Substitutions in a minibinder against a PASTA domain-containing protein

The target is a PASTA domain-containing protein from Streptomycetaceae.

Target sequence: ARLPDLVGMGLQSAQDKAQSLGFHTLASHDALGRGRNQVLDRNWKVCSQKPRPGAHPTGTAIDLGAVKLEESCPAQDEGGTPTTASATMPDFTGKSVKVARRSLDPSTGLRVEDASPDGRIVLVESNWQVCTQDPAPGAPLNGRPVTLTAVKFDEACL

Starting binder sequence: DRRLRRKIRRQFESFLDQAEEAGLDEDDEKFEKAAYEFAEKLQRKFGRSESVRRILASLSREYLN

Modelled complex:
Amino acid sequence: ARLPDLVGMGLQSAQDKAQSLGFHTLASHDALGRGRNQVLDRNWKVCSQKPRPGAHPTGTAIDLGAVKLEESCPAQDEGGTPTTASATMPDFTGKSVKVARRSLDPSTGLRVEDASPDGRIVLVESNWQVCTQDPAPGAPLNGRPVTLTAVKFDEACL
Amino acid sequence: DRRLRRKIRRQFESFLDQAEEAGLDEDDEKFEKAAYEFAEKLQRKFGRSESVRRILASLSREYLN
Repeated sequence: ARLPDLVGMGLQSAQDKAQSLGFHTLASHDALGRGRNQVLDRNWKVCSQKPRPGAHPTGTAIDLGAVKLEESCPAQDEGGTPTTASATMPDFTGKSVKVARRSLDPSTGLRVEDASPDGRIVLVESNWQVCTQDPAPGAPLNGRPVTLTAVKFDEACL
Repeated sequence: DRRLRRKIRRQFESFLDQAEEAGLDEDDEKFEKAAYEFAEKLQRKFGRSESVRRILASLSREYLN
């Protein structure tokens, strides 16, 4: 079937359109690379699609990169393939806490703290950006516990 | 304690139901404020302990992340 250009559509409308044409394997991701879930797809808009518009088998997996309606689409989709856990500490500065956790071995002891004096508990990790990390970027991990401090994405690290 | 976790889970699920009823998306600023107030209320009820903090972090990973 022919996959149309879905970029610029609301996420709900784009998925409905693809389904109406027989494409039944649909996924979405956060095009800003924060790892947010698209829980209410009516609140999101499409910034990128894979595969490109054109003729594709209806069994083709369709993946839509999206941002919230009030956000601007990035010049490049930042929802890349997750990296394999590293032997050395990556640089998580400015990454979401969710992406940072995803990049570490699941067995790693990970503590996340509010970098601000407000002492907030981080619940929705994709809303928070990493300010500091221990161990430092490049240090050996070797099963060491990791501590991150974070603020929300609309806040400045202190 | 598994009983403490079950009690906190019930309250966490009730909070999430209330947030959904109010139309709050997880990445909404209002959700974050409500979540902070919920976590503070919960800590007043069950104590400001590392156990309560670990249970909250674990439940948030299960339901929100």

All structures and changes in binding described here are computed predictions, not measurements.

What does S51E, in the binder's third helix, do to the starting design? Predicted binding is essentially unchanged. Neither serine nor glutamate holds a contact with the target here, so the new charge appears to have no partner. The starting design remains the running best.

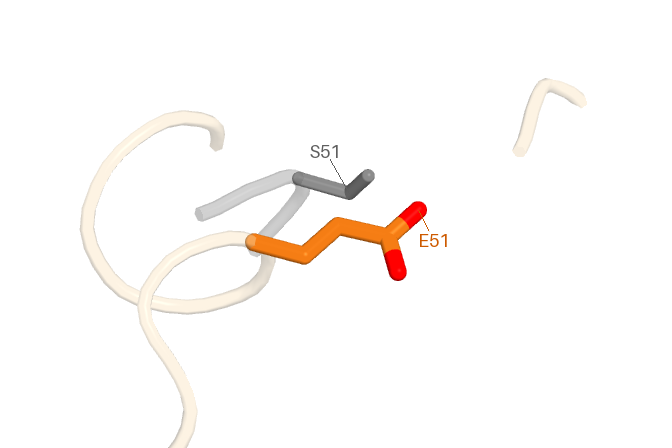
S51E has no target residue near enough to draw; close-ups show the old side chain in gray, the new one in orange and target residues in blue. Only one of the repeated predictions is pictured each time, with dashes for its possible hydrogen bonds; the discussion ignores those that don't recur across predictions.

What happens when D27N removes a charge from the loop before the binder's second helix? Predicted binding is improved, and this variant becomes the running best. The aspartate lies against target R36 and forms a salt bridge with target K68. Asparagine gives up that bridge but still touches both residues, adds packing against target W44 and hydrogen bonds to the backbone of target N37. A backbone hydrogen bond with target K68 also appears. An amide can donate hydrogen bonds where a carboxylate cannot, which may explain the better fit.

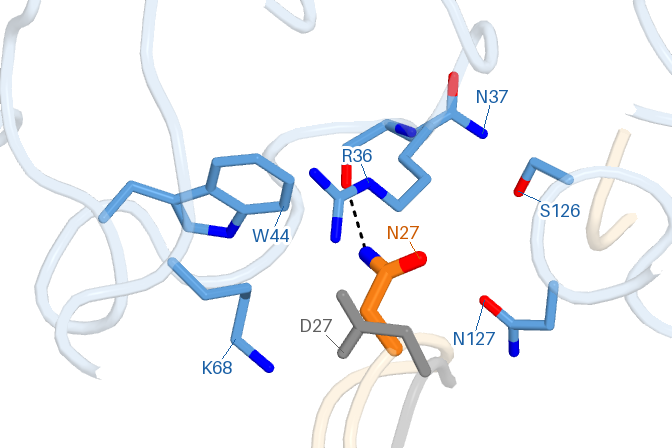
D27N with target R36, N37, W44, K68, S126 and N127.

How do E32A and A35Q fare together in the second helix? They sharply reduce predicted binding and are dropped. Binder E32 hydrogen bonds to target N127 and pairs with the charge of target K152, while alanine reaches neither. The glutamine fits more closely against target L123, but binder F31 loses its packing against target V124. Losing the glutamate's polar contacts is a plausible cause, though the two substitutions are not tested separately.

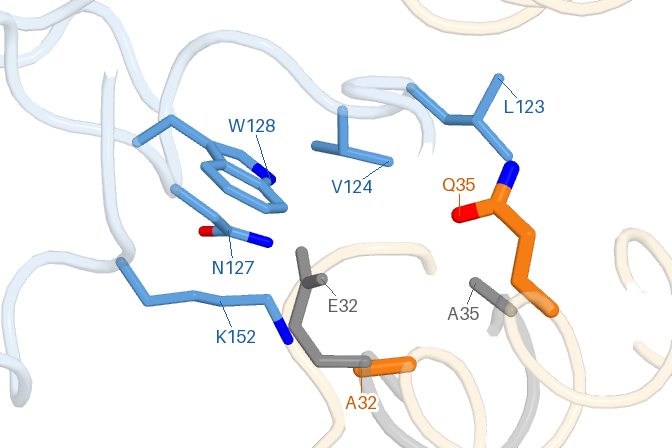
E32A and A35Q with target L123, V124, N127, W128 and K152.

What is the effect of E26V in the binder's loop? It improves predicted binding and joins D27N in the running best. The glutamate touches target V39 and V124, hydrogen bonds to target N37 and has a backbone hydrogen bond with target N127. Valine keeps only the V124 contact, while binder L64 gains packing against target L123. A compact nonpolar side chain probably suits the neighboring target valine better than an acid, which is costly to shield from water.

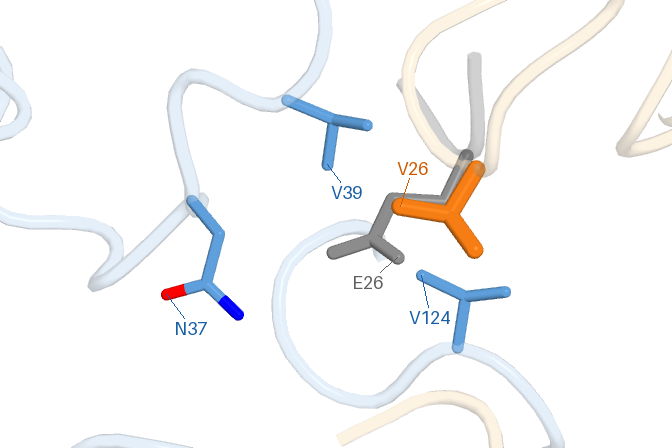
E26V with target N37, V39 and V124.

Does L64I, at the end of the third helix, make a difference? Predicted binding stays about the same, so the leucine is kept. It rests against target L123 and V124, which isoleucine only grazes. Binder E32 gains packing against target V124 and N127, perhaps offsetting the looser fit.

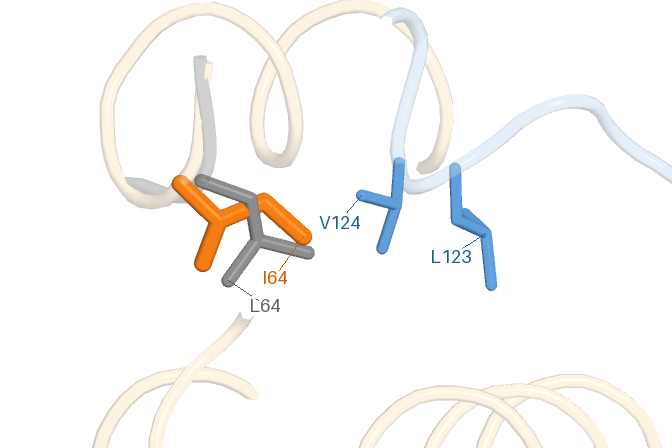
L64I with target L123 and V124.

What about L42M in the second helix? This variant leaves predicted binding effectively unchanged and is not kept. Neither leucine nor methionine makes a lasting contact with the target, as fits a mild swap outside the interface.

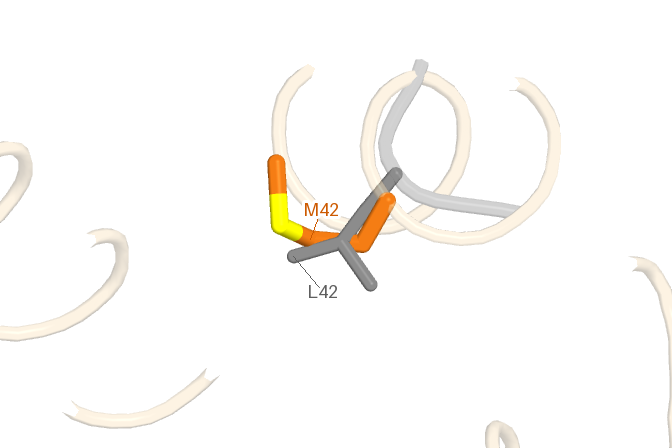
L42M, with no target residue close enough to show.

What follows from combining Q11E in the first helix with Y36E in the second? Predicted binding is about level, and the running best stands. Binder position 11 stays out of contact. At binder position 36, tyrosine's packing against target R120 gives way to salt bridges with target R120 and K152. Elsewhere, binder Q43 settles against target I121 and binder R53 loses its hydrogen bond to the backbone of target G119. Gains and losses may cancel: new salt bridges do not guarantee an advantage.

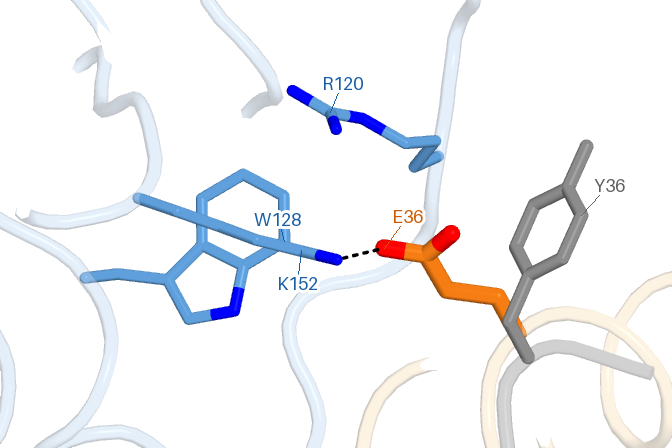
Y36E with target R120, W128 and K152.

How does the second helix respond to A35N? There is no clear change in predicted binding, and the alanine stays. Alanine brushes target L123, and asparagine only skims target L123 and V124. The position thus seems to tolerate a modest amide, which hints that E32A was the costly half of the earlier pair, although glutamine is longer and could behave differently.

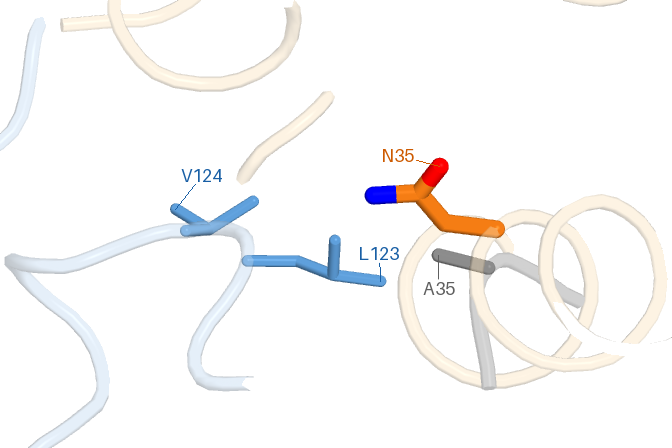
A35N with target L123 and V124.

What do A39Y in the second helix and S60I in the third do together? Predicted binding is greatly reduced, and neither is kept. The tyrosine lies against target I121, whereas alanine only grazed target L123. The isoleucine contacts L123, as serine did. In the binder's loop, D25, V26 and N27 lose their packing against target V39, V124 and W44, respectively. Extra bulk at either position may shift the binder enough to unseat that loop.

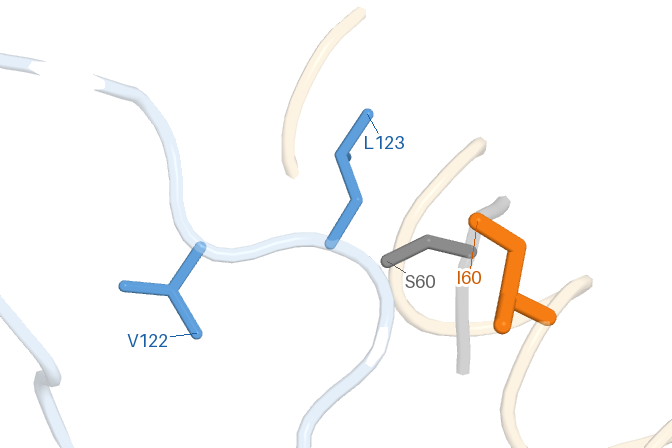
S60I with target V122 and L123.

What if N27D restores the loop's aspartate, with K30P added in the second helix? The pair reduces predicted binding and is set aside. The aspartate touches target R36 and hydrogen bonds to target S126, but lacks asparagine's contacts with target N37, W44 and K68. Salt bridges from binder D25 and D28 to target K68 appear without rescuing the variant. This agrees with the earlier preference for asparagine, though proline, which like the lysine makes no steady target contact, could also alter the backbone.

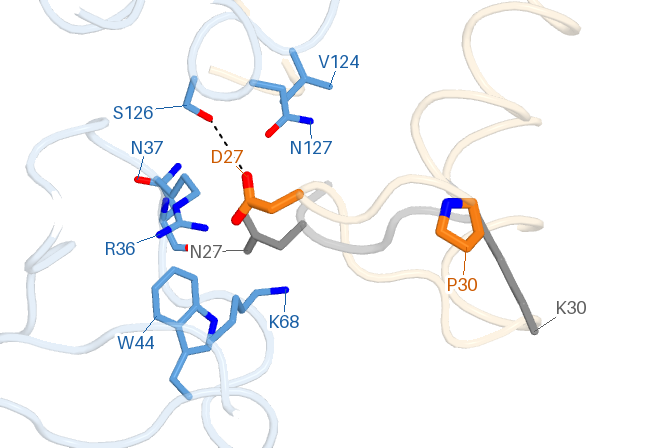
N27D and K30P with target residues including R36, N37, W44, K68 and S126.

How does N65D at the binder's C-terminus compare with the running best? Predicted binding is much the same, so it is not adopted. The asparagine hydrogen bonds to the backbone of target L123 and E125 and has a backbone hydrogen bond with target K98. Aspartate exchanges these for packing and a salt bridge with K98, while binder L64 slips off target L123 and V124. The trade appears roughly even.

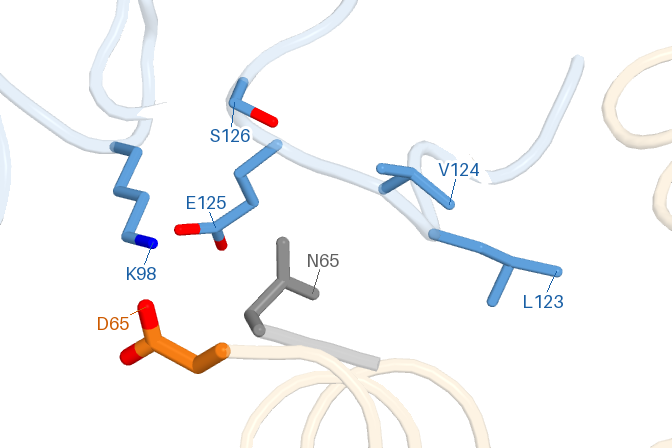
N65D with target K98, L123, V124, E125 and S126.

What does V26D do in the binder's loop? Predicted binding is reduced, and valine is retained. Aspartate loses the packing against target V124 and instead has a backbone hydrogen bond with target N127. Its neighbor, binder N27, loses the backbone bond with target K68. Both acids fare worse than valine here, supporting the inference that this spot prefers a nonpolar side chain.

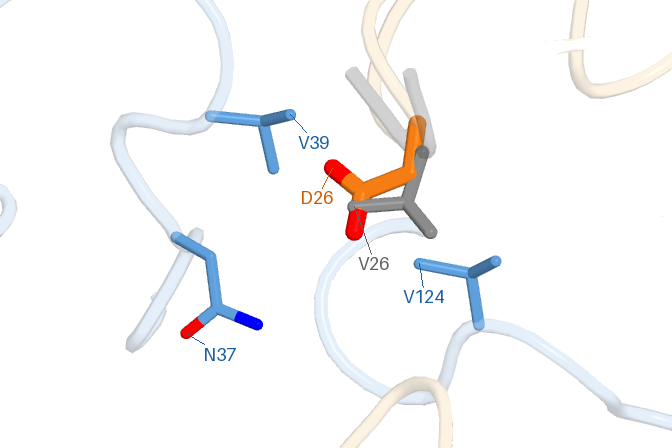
V26D with target N37, V39 and V124.

What comes of L56F in the third helix? It strongly reduces predicted binding and is discarded. Leucine sits against target I121, and phenylalanine reaches target L123 as well. However, binder E32 loses its hydrogen bond to target N127 and its packing against target K152, and binder R53 loses its bond to target G119. The ring may be too bulky, gaining local contact by displacing other parts of the interface.

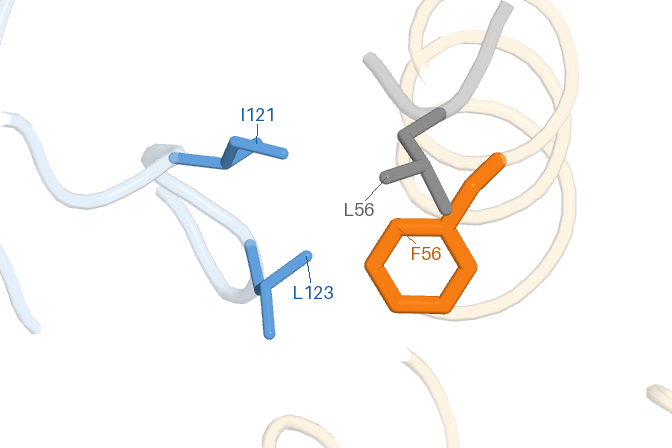
L56F with target I121 and L123.

And the opposite exchange, F31L, in the second helix? Predicted binding is reduced by a wide margin, so phenylalanine stays. In the running best its ring only lightly touches target V124, and leucine has no stable target contact. That small loss hardly explains the outcome. Binder V26, N27 and L64 also lose packing against target V124, W44 and L123, respectively, so the ring may help hold other binder residues in place.

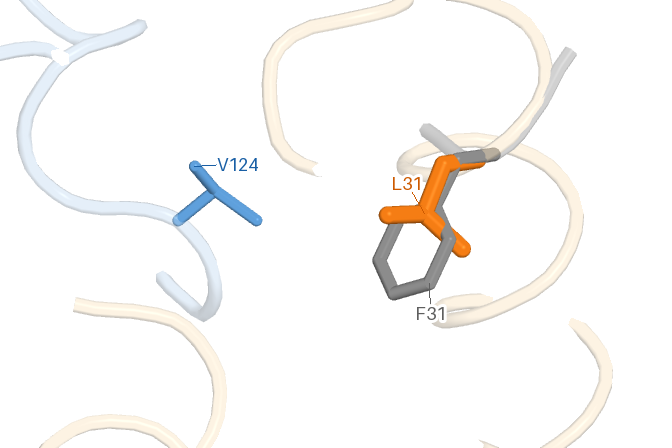
F31L with target V124.

How does a variant with D25L in the loop and Q43E in the second helix perform? Its predicted binding is greatly reduced, and it is not kept. Beforehand, binder D25 lies against target V39 and L40, and binder Q43 grazes target I121. The variant cannot be placed reliably on the target, so there are no new contacts to explain the loss or to implicate one substitution.

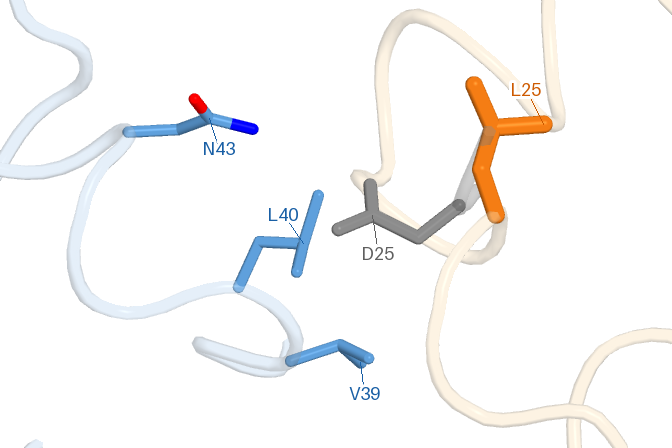
D25L with target V39, L40 and N43.

What about D25Y paired with R53Y in the third helix? Predicted binding is sharply reduced, leaving the running best as it is. Binder Y25 keeps contact with target L40 but loses target V39. Binder Y53 still touches target I121 and reaches target R111, but its hydrogen bond goes to the backbone of target V112 instead of G119. Either substitution could be responsible, although both variants that replace binder D25 with a larger, more hydrophobic residue fare badly.

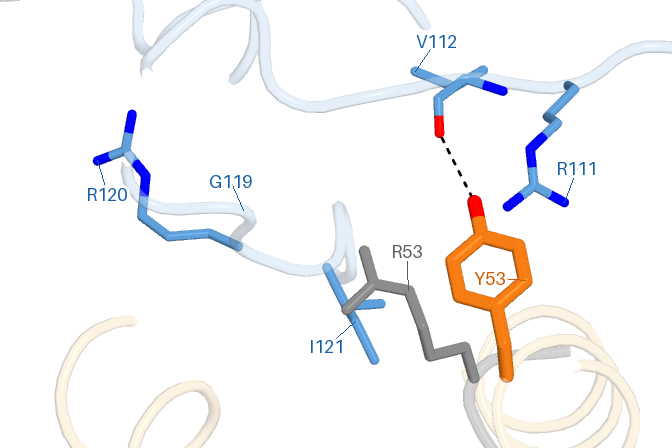
R53Y with target R111, V112, G119, R120 and I121.

What results from D17R in the first helix together with S60G in the third? Predicted binding is improved, and both enter the running best. Binder position 17 has no steady target contact with either side chain. Serine at binder position 60 presses against target L123, whereas glycine only brushes it, and binder E32 and R61 gain packing against target N127 and E125, respectively. Removing the side chain may let the helix settle better, consistent with the poor result of the variant carrying S60I. A contribution from the charge reversal in D17R cannot be excluded.

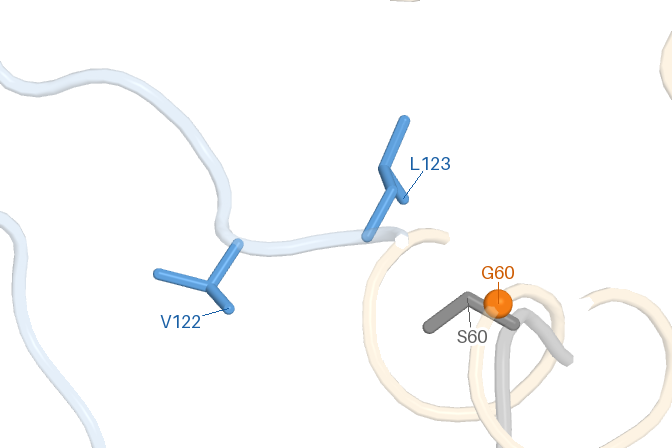
S60G with target V122 and L123.

The best design overall carries D17R, E26V, D27N and S60G. Its predicted binding is greatly improved over the start, and its interface is modelled with confidence.

Final binder sequence: DRRLRRKIRRQFESFLRQAEEAGLDVNDEKFEKAAYEFAEKLQRKFGRSESVRRILASLGREYLN

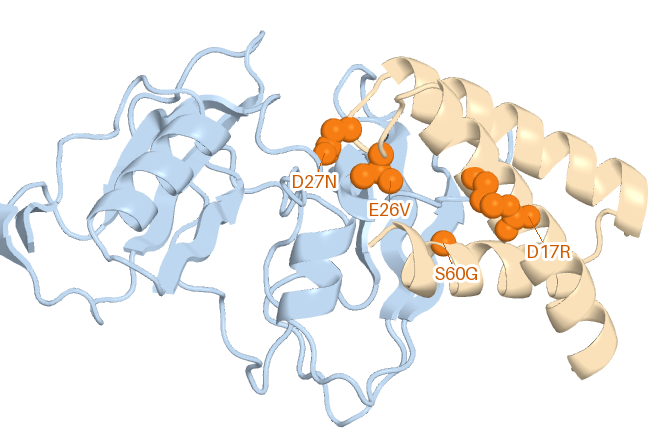
The final complex, with the target in pale blue, the binder in pale orange and side chains that differ from the start as orange spheres.

The predictions favor a binder that fits closely along the target's hydrophobic loop residues I121, L123 and V124 without crowding them. On the binder, that means leucine rather than phenylalanine at 56, phenylalanine rather than leucine at 31, and either leucine or isoleucine at 64. Small residues at 39 and 60 also seem preferable, though that evidence comes from paired substitutions. In the binder's loop, the predictions favor valine at 26 against target V124 and asparagine at 27 beside target N37, W44 and K68, with acids avoided at both.

Paired substitutions also suggest keeping binder D25 against target V39 and L40, binder E32 for target N127 and K152, and binder R53 for the backbone of target G119. Variants with extra salt bridges from binder positions 36 or 65 bring no predicted gain. Above all, the predictions disfavor added bulk that wins a local contact while loosening the rest of the interface.